# Side-chain swaps in a minibinder against a Bacteroidales mobilisation domain protein

The target, a bacterial mobilisation domain-containing protein from Bacteroidales: MERKTKRLWIRISAQDAELIKQKATNYKTVSSMIWDAIKQFDDTGTKRKIAALNEMTAFYKKYQQDLAWMGGNFNQVVKRANELAIANELTLPYFEKVLYPQIMELQKLLTAIKQEQHQIAKRLTR

The starting binder, 64 residues long: MEELLEELSEILDEAIDVADEIKKEMKESGDPGSPEIPDLLKKLKKLVKKILRLFAIFRRFIRR

Predicted starting complex, target first:
């Protein structure tokens, strides 16, 4: 560890002095207690919010494109299903082979988005 | 920001639930002509559009 060559002077109240004395009881020096507190101090609340916002931006840019594409495909499948229903030509194979797989894929994407949104929201509230 | 995230979470939950309901109706009905399925499909489509709208708003908010 390098030599300590700088001093820090702060003005404190009598109350503050008593608190520092109590907190430093189990330390060799007040300086060592302060350094331990600084090393344990975590300013990541702000850093976590910035990192979460950056992750959220990248995440939404990615999922916006996937969701828009899948939503467009879903819209076409629904339009075709409605046309077939009006003509009394909507069949069970169309449901099973076309419509159901599209709903399954859309639900998988929505679930993935929700899981990632939940993790980002968790970081923002800490 | 937290209000937008809460709204997104609620709409995602609703969309996932509607997708489950469509899958359930398809299994129980076995009949392509079930009257509930067109309405549920329309609802799911609207919820997806809401999510995309929230993404656009949220992205603009973050850019600041």

The site was a long, mostly helical surface. Binder helix 1 followed the target from L99 to A121, meeting both hydrophobic residues and the polar Q107, K114 and Q117. Helix 2 covered target M56, L67, F74 and L106, and the connecting loop lay near target F95. All structures and binding effects here were computed, and none was checked by experiment.

1. The first round swapped M to I at position 26 and P to Y at position 32, and the binder's predicted hold tightened. I26 kept methionine's contacts with target L99 and Y100 and added F95. Y32 only grazed F95, whereas proline had also rested on target L90, T91 and L92. Better hydrophobic packing at 26 may have outweighed that loss, though neither swap was tested alone. Both were carried forward.

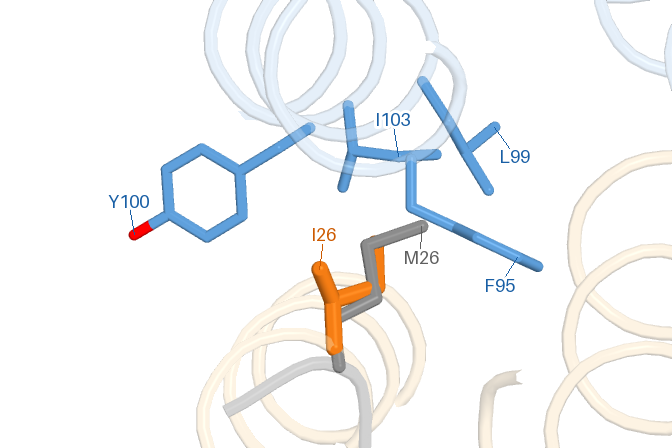
M to I at position 26 beside target F95, L99, Y100 and I103, with the old side chain gray, the new one orange and target residues blue. Only one of the repeated predictions is pictured each time, with dashes for its possible hydrogen bonds; a bond that most other predictions lack is treated as absent in the text.

2. After K to A at position 23 and I to L at position 62, modelled binding fell below the running best. K23 had lain across target Y100, I103 and M104 and hydrogen-bonded to Q107, but alanine reached only Y100. L62 kept target T57 and added M56. Losing lysine's long stem and polar tip seemed the likelier cost.

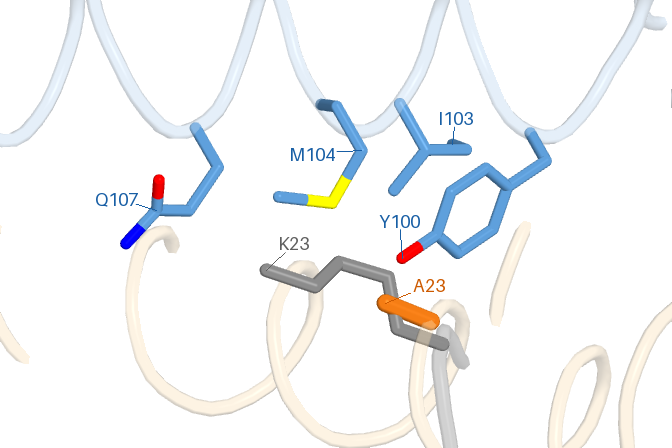
K to A at position 23, with target Y100, I103, M104 and Q107.

3. Swapping S to Q at position 9 and I to L at position 16 greatly weakened predicted binding. Serine's hydrogen bond to target K114 gave way to a faint touch on Q117. L16 still met target L110 and lay against Q107 and T111, but lost isoleucine's K114 contact and backbone hydrogen bond to Q107. Both swaps thus drew away from K114.

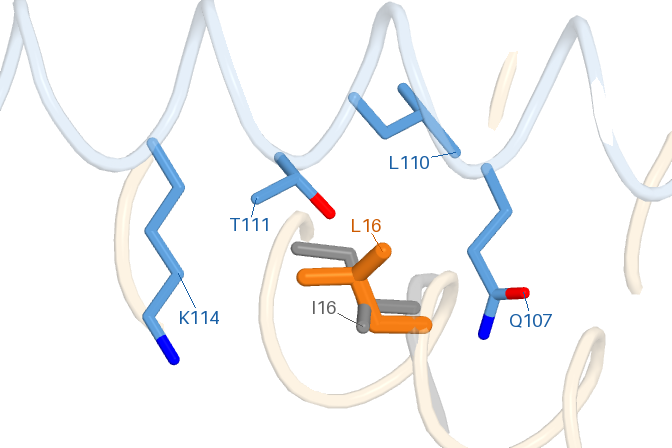
I to L at position 16, with target Q107, L110, T111 and K114.

4. M to F at position 1, with L to F at position 44, sharply reduced computed binding. F1 kept target L53 but lost M56. F44 added target I103 and L110 to leucine's F74 and L106. The extra contacts did not explain the drop; perhaps the rigid ring fitted poorly, or losing M56 mattered.

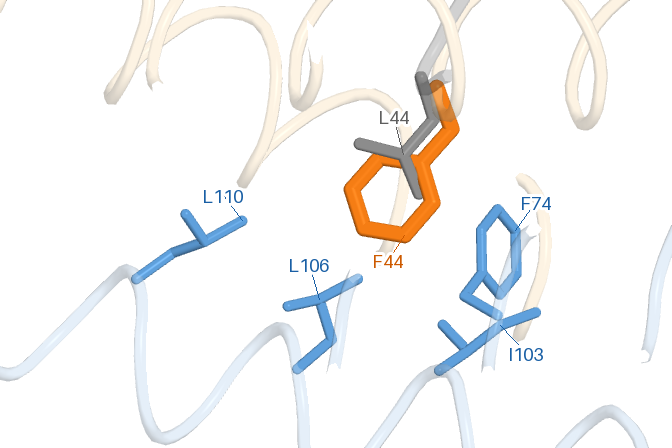
L to F at position 44, with target F74, I103, L106 and L110.

5. The variant with D to Q at position 13, V to F at position 48 and R to I at position 59 was expected to bind far more weakly than the running best. Neutral Q13 lost the salt bridge to target K114. F48 reached beyond target L106 to M70 and F74, while I59 kept target Y60 and added Q64. The whole binder shifted, and its L5 lost target M56 and a backbone hydrogen bond to Q117. Either the missing charge or the added bulk could have unseated it.

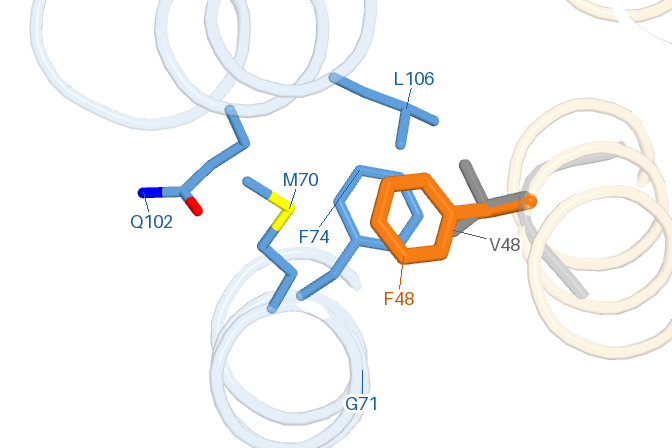
V to F at position 48 near target M70, F74 and L106, with the old binder laid onto the new pose.

6. The swap was S to T at position 9, and the predicted hold loosened. The hydrogen bond moved from target K114 to Q117. On the other helix, binder F55 traded target F59 for I113, and binder R59 left target Y60. Keeping a hydroxyl was apparently not enough when its partner changed.

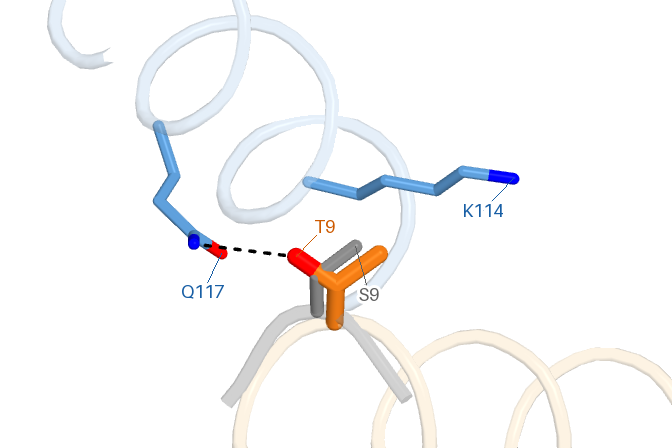
S to T at position 9, with target K114 and Q117.

7. With S to Q at position 9 alone, modelled binding moved downward. Glutamine leaned on target Q117 and gave up the K114 hydrogen bond, again suggesting that serine's bond mattered. The drop was smaller than in round 3, so leucine at 16 had probably added harm there.

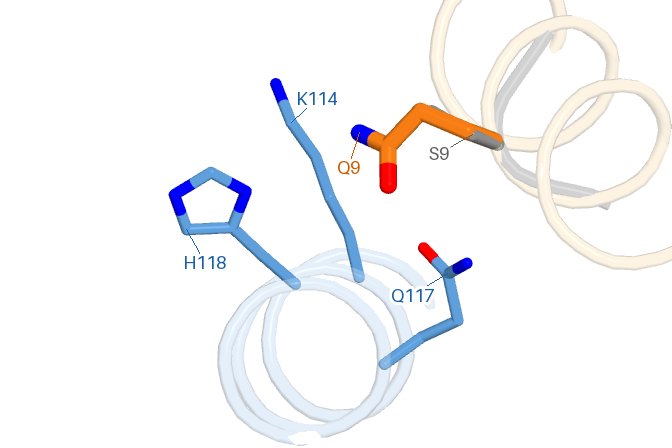
S to Q at position 9, with target K114, Q117 and H118.

8. Swapping L to M at position 44 strengthened predicted binding. Methionine touched the same target residues, F74 and L106, while binder F55 regained target I113. The local contacts did not explain the gain, but a flexible, unbranched chain may have settled in more easily. M44 joined the running best.

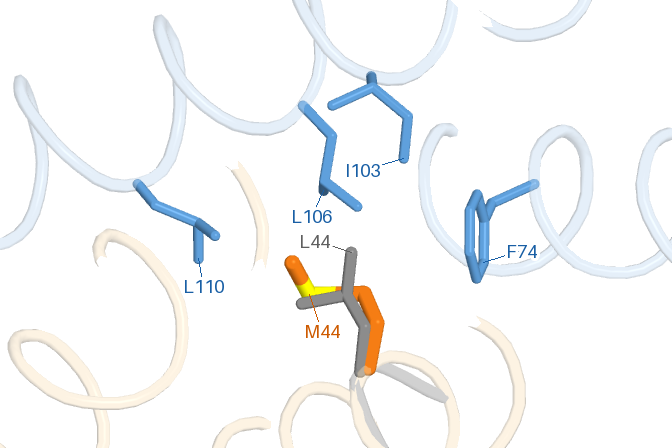
L to M at position 44, with target F74, I103, L106 and L110.

9. K to D at position 27, with Y to R at position 32, cut computed binding steeply. Lysine had rested on target Y100, which the short aspartate scarcely reached. R32 exchanged light contacts with target L90 and F95 for a hydrogen bond to N88. Reduced cover of this hydrophobic patch, or aspartate's poor helix propensity, may have contributed.

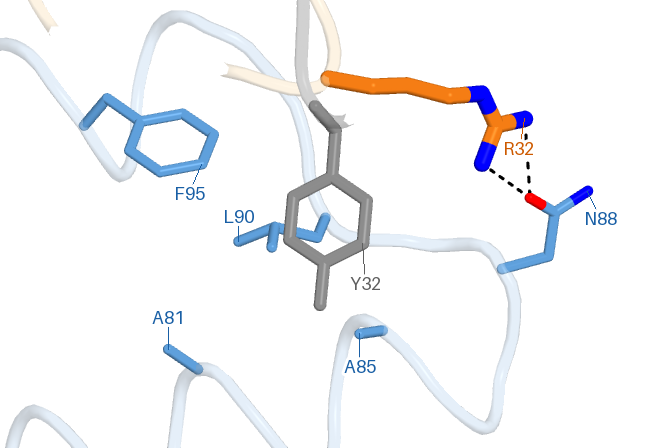
Y to R at position 32, with target N88, L90 and F95.

10. The variant with A to W at position 15 and K to L at position 27 was predicted to bind much less well than the running best. Alanine had just brushed target L110, whereas tryptophan spread over F74, I103, L106, Q107 and L110. However, binder I16 lost target L110, T111 and its backbone bond to Q107, and L27 lost target Y100. The big ring may have crowded out a useful neighbour.

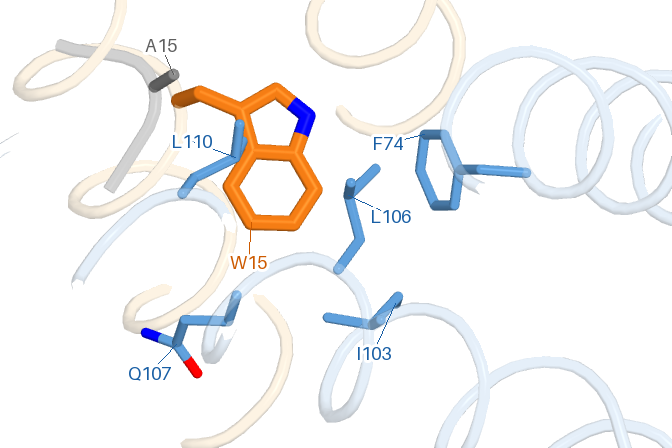
A to W at position 15, with target F74, I103, L106, Q107 and L110.

11. This round swapped D to E at position 13, Y to E at position 32 and I to E at position 62, and the modelled hold became far looser. E13 lost the salt bridge to target K114 despite keeping its charge, suggesting that length mattered too. E32 made no lasting contact, and E62 left target T57 and Y60 for K61. The three effects could not be separated.

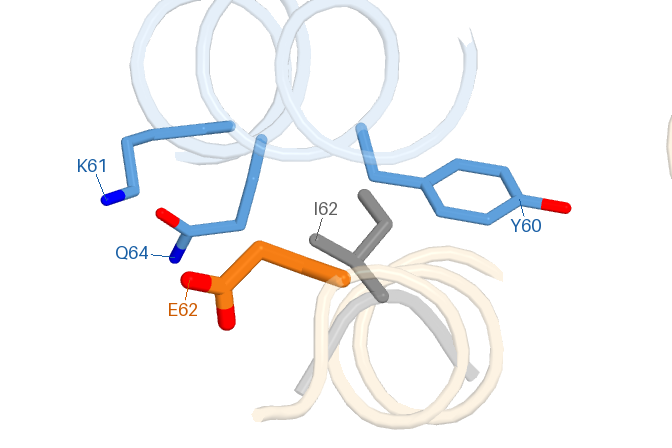
I to E at position 62 near target Y60, K61 and Q64, with the old binder laid onto the new pose.

12. After I to L at position 62 alone, predicted binding stayed about level, and the swap was not kept. Leucine retained target T57 and traded Y60 for L53, apparently an even exchange. This pointed to alanine at 23 as the probable problem in round 2.

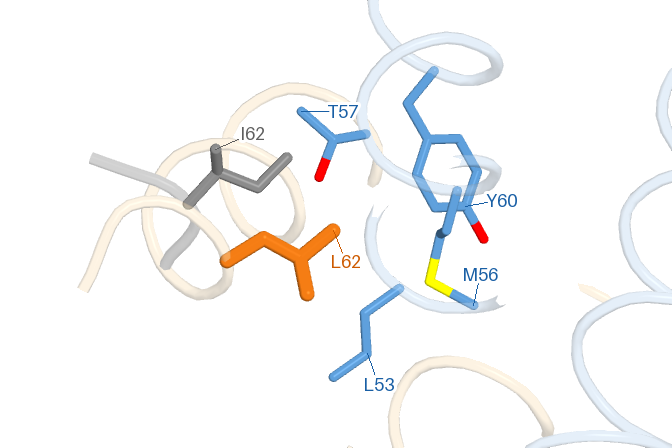
I to L at position 62, with target L53, M56, T57 and Y60.

13. Swapping L to F at position 5 and I to E at position 16 greatly weakened modelled binding. F5 kept leucine's contacts and added packing against target Q117 and I120. E16 formed a hydrogen bond to target T111 and a salt bridge to K114, but abandoned Q107 and L110. The new polar bonds probably could not repay the lost hydrophobic packing and the cost of partly burying a charge.

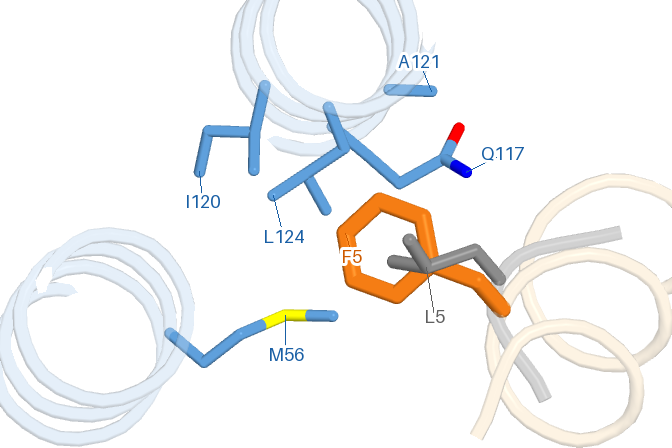
L to F at position 5, with target M56, Q117, I120 and A121.

14. M to L at position 1, L to M at position 5 and I to L at position 62 together left computed binding essentially as it was. L1 added target L53, M5 added packing on target Q117 and I120, and L62 exchanged target Y60 for L53 and M56. The binder's ends seemed tolerant of similar hydrophobic residues. The running best stood.

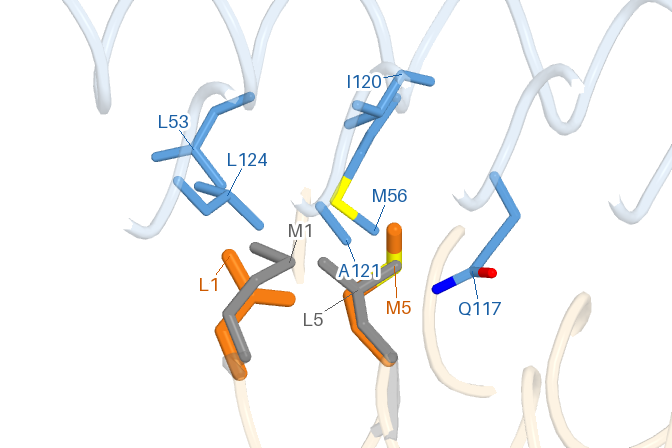
L to M at position 5 and M to L at position 1, with target L53, M56, Q117 and I120.

15. The variant with L to M at position 41, K to Q at position 45 and I to L at position 62 was expected to bind more strongly than the running best. M41 kept target F74, V78 and L99. Where lysine had simply touched target N75, Q45 hydrogen-bonded to it and lay against F74 and V78. L62 added target L53 and M56, and binder D31 gained a backbone-to-backbone hydrogen bond with target L92. Since L62 alone had been neutral, the gain plausibly involved 41, 45 or both. All three were carried forward.

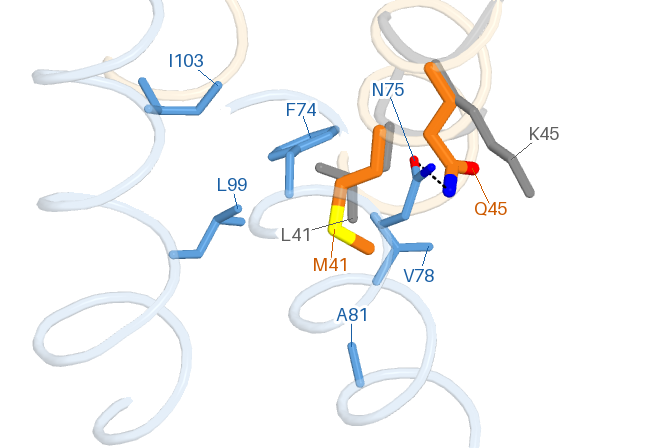
L to M at position 41 and K to Q at position 45, with target F74, N75, V78 and L99.

16. The swaps were M to S at position 44 and Q to I at position 45, and the predicted hold was far looser. No reliable bound arrangement emerged, so the new contacts were unknown. Serine was presumably too small and polar to replace methionine against target F74, L106 and L110, and isoleucine's side chain could not hydrogen-bond to target N75.

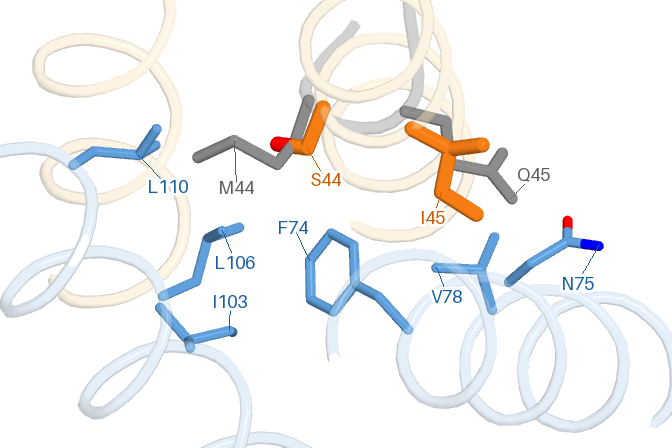
M to S at position 44 and Q to I at position 45, with target F74, N75, V78 and L106.

17. With L to Q at position 52, modelled binding moved neither clearly up nor down. Glutamine kept target L67 but lost A68. Binder V48 lost target L67, while binder M41 gained target V77 and A81, possibly in compensation. The swap was not kept.

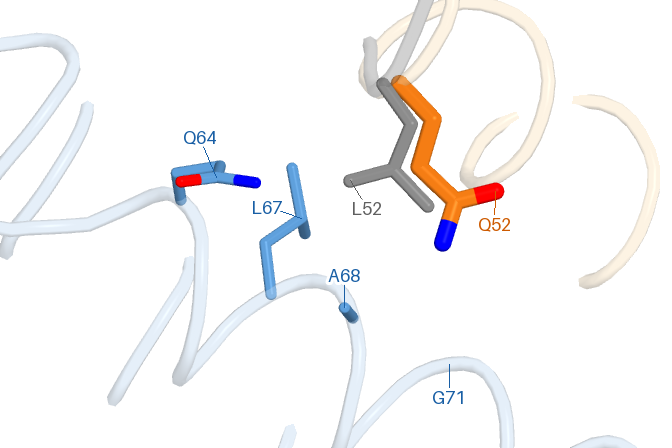
L to Q at position 52, with target Q64, L67, A68 and G71.

The best design overall came from round 15: MEELLEELSEILDEAIDVADEIKKEIKESGDYGSPEIPDLMKKMQKLVKKILRLFAIFRRFLRR

It carried I26, Y32, M41, M44, Q45 and L62, and was predicted to bind far better than the start, with a confidently modelled interface.

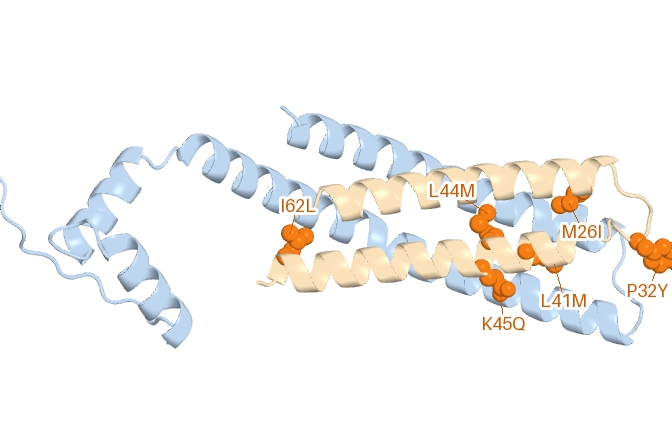
The final complex, with the target pale blue, the binder pale orange and side chains that differ from the start as orange spheres.

For this target, the predictions favored medium-sized hydrophobic side chains through the interface: binder I16 against target L110, I26 against target F95, L99 and Y100, and flexible M41 and M44 around target F74. Of the retained swaps, only M44 showed a gain by itself. They also favored polar residues with a particular reach: short S9 and D13 for target K114, long K23 and K27 over target Y100, and Q45 for target N75. Binder positions 1, 5 and 62 accepted similar hydrophobic residues, and 52 accepted glutamine.

The predictions disfavored variants that broke the bonds from binder 9 and 13 to target K114, replaced I16, shortened the lysines at 23 or 27, or put serine at 44. Aromatic rings at 15, 44 or 48 added contacts but appeared only in designs predicted to bind much worse, although always alongside other swaps.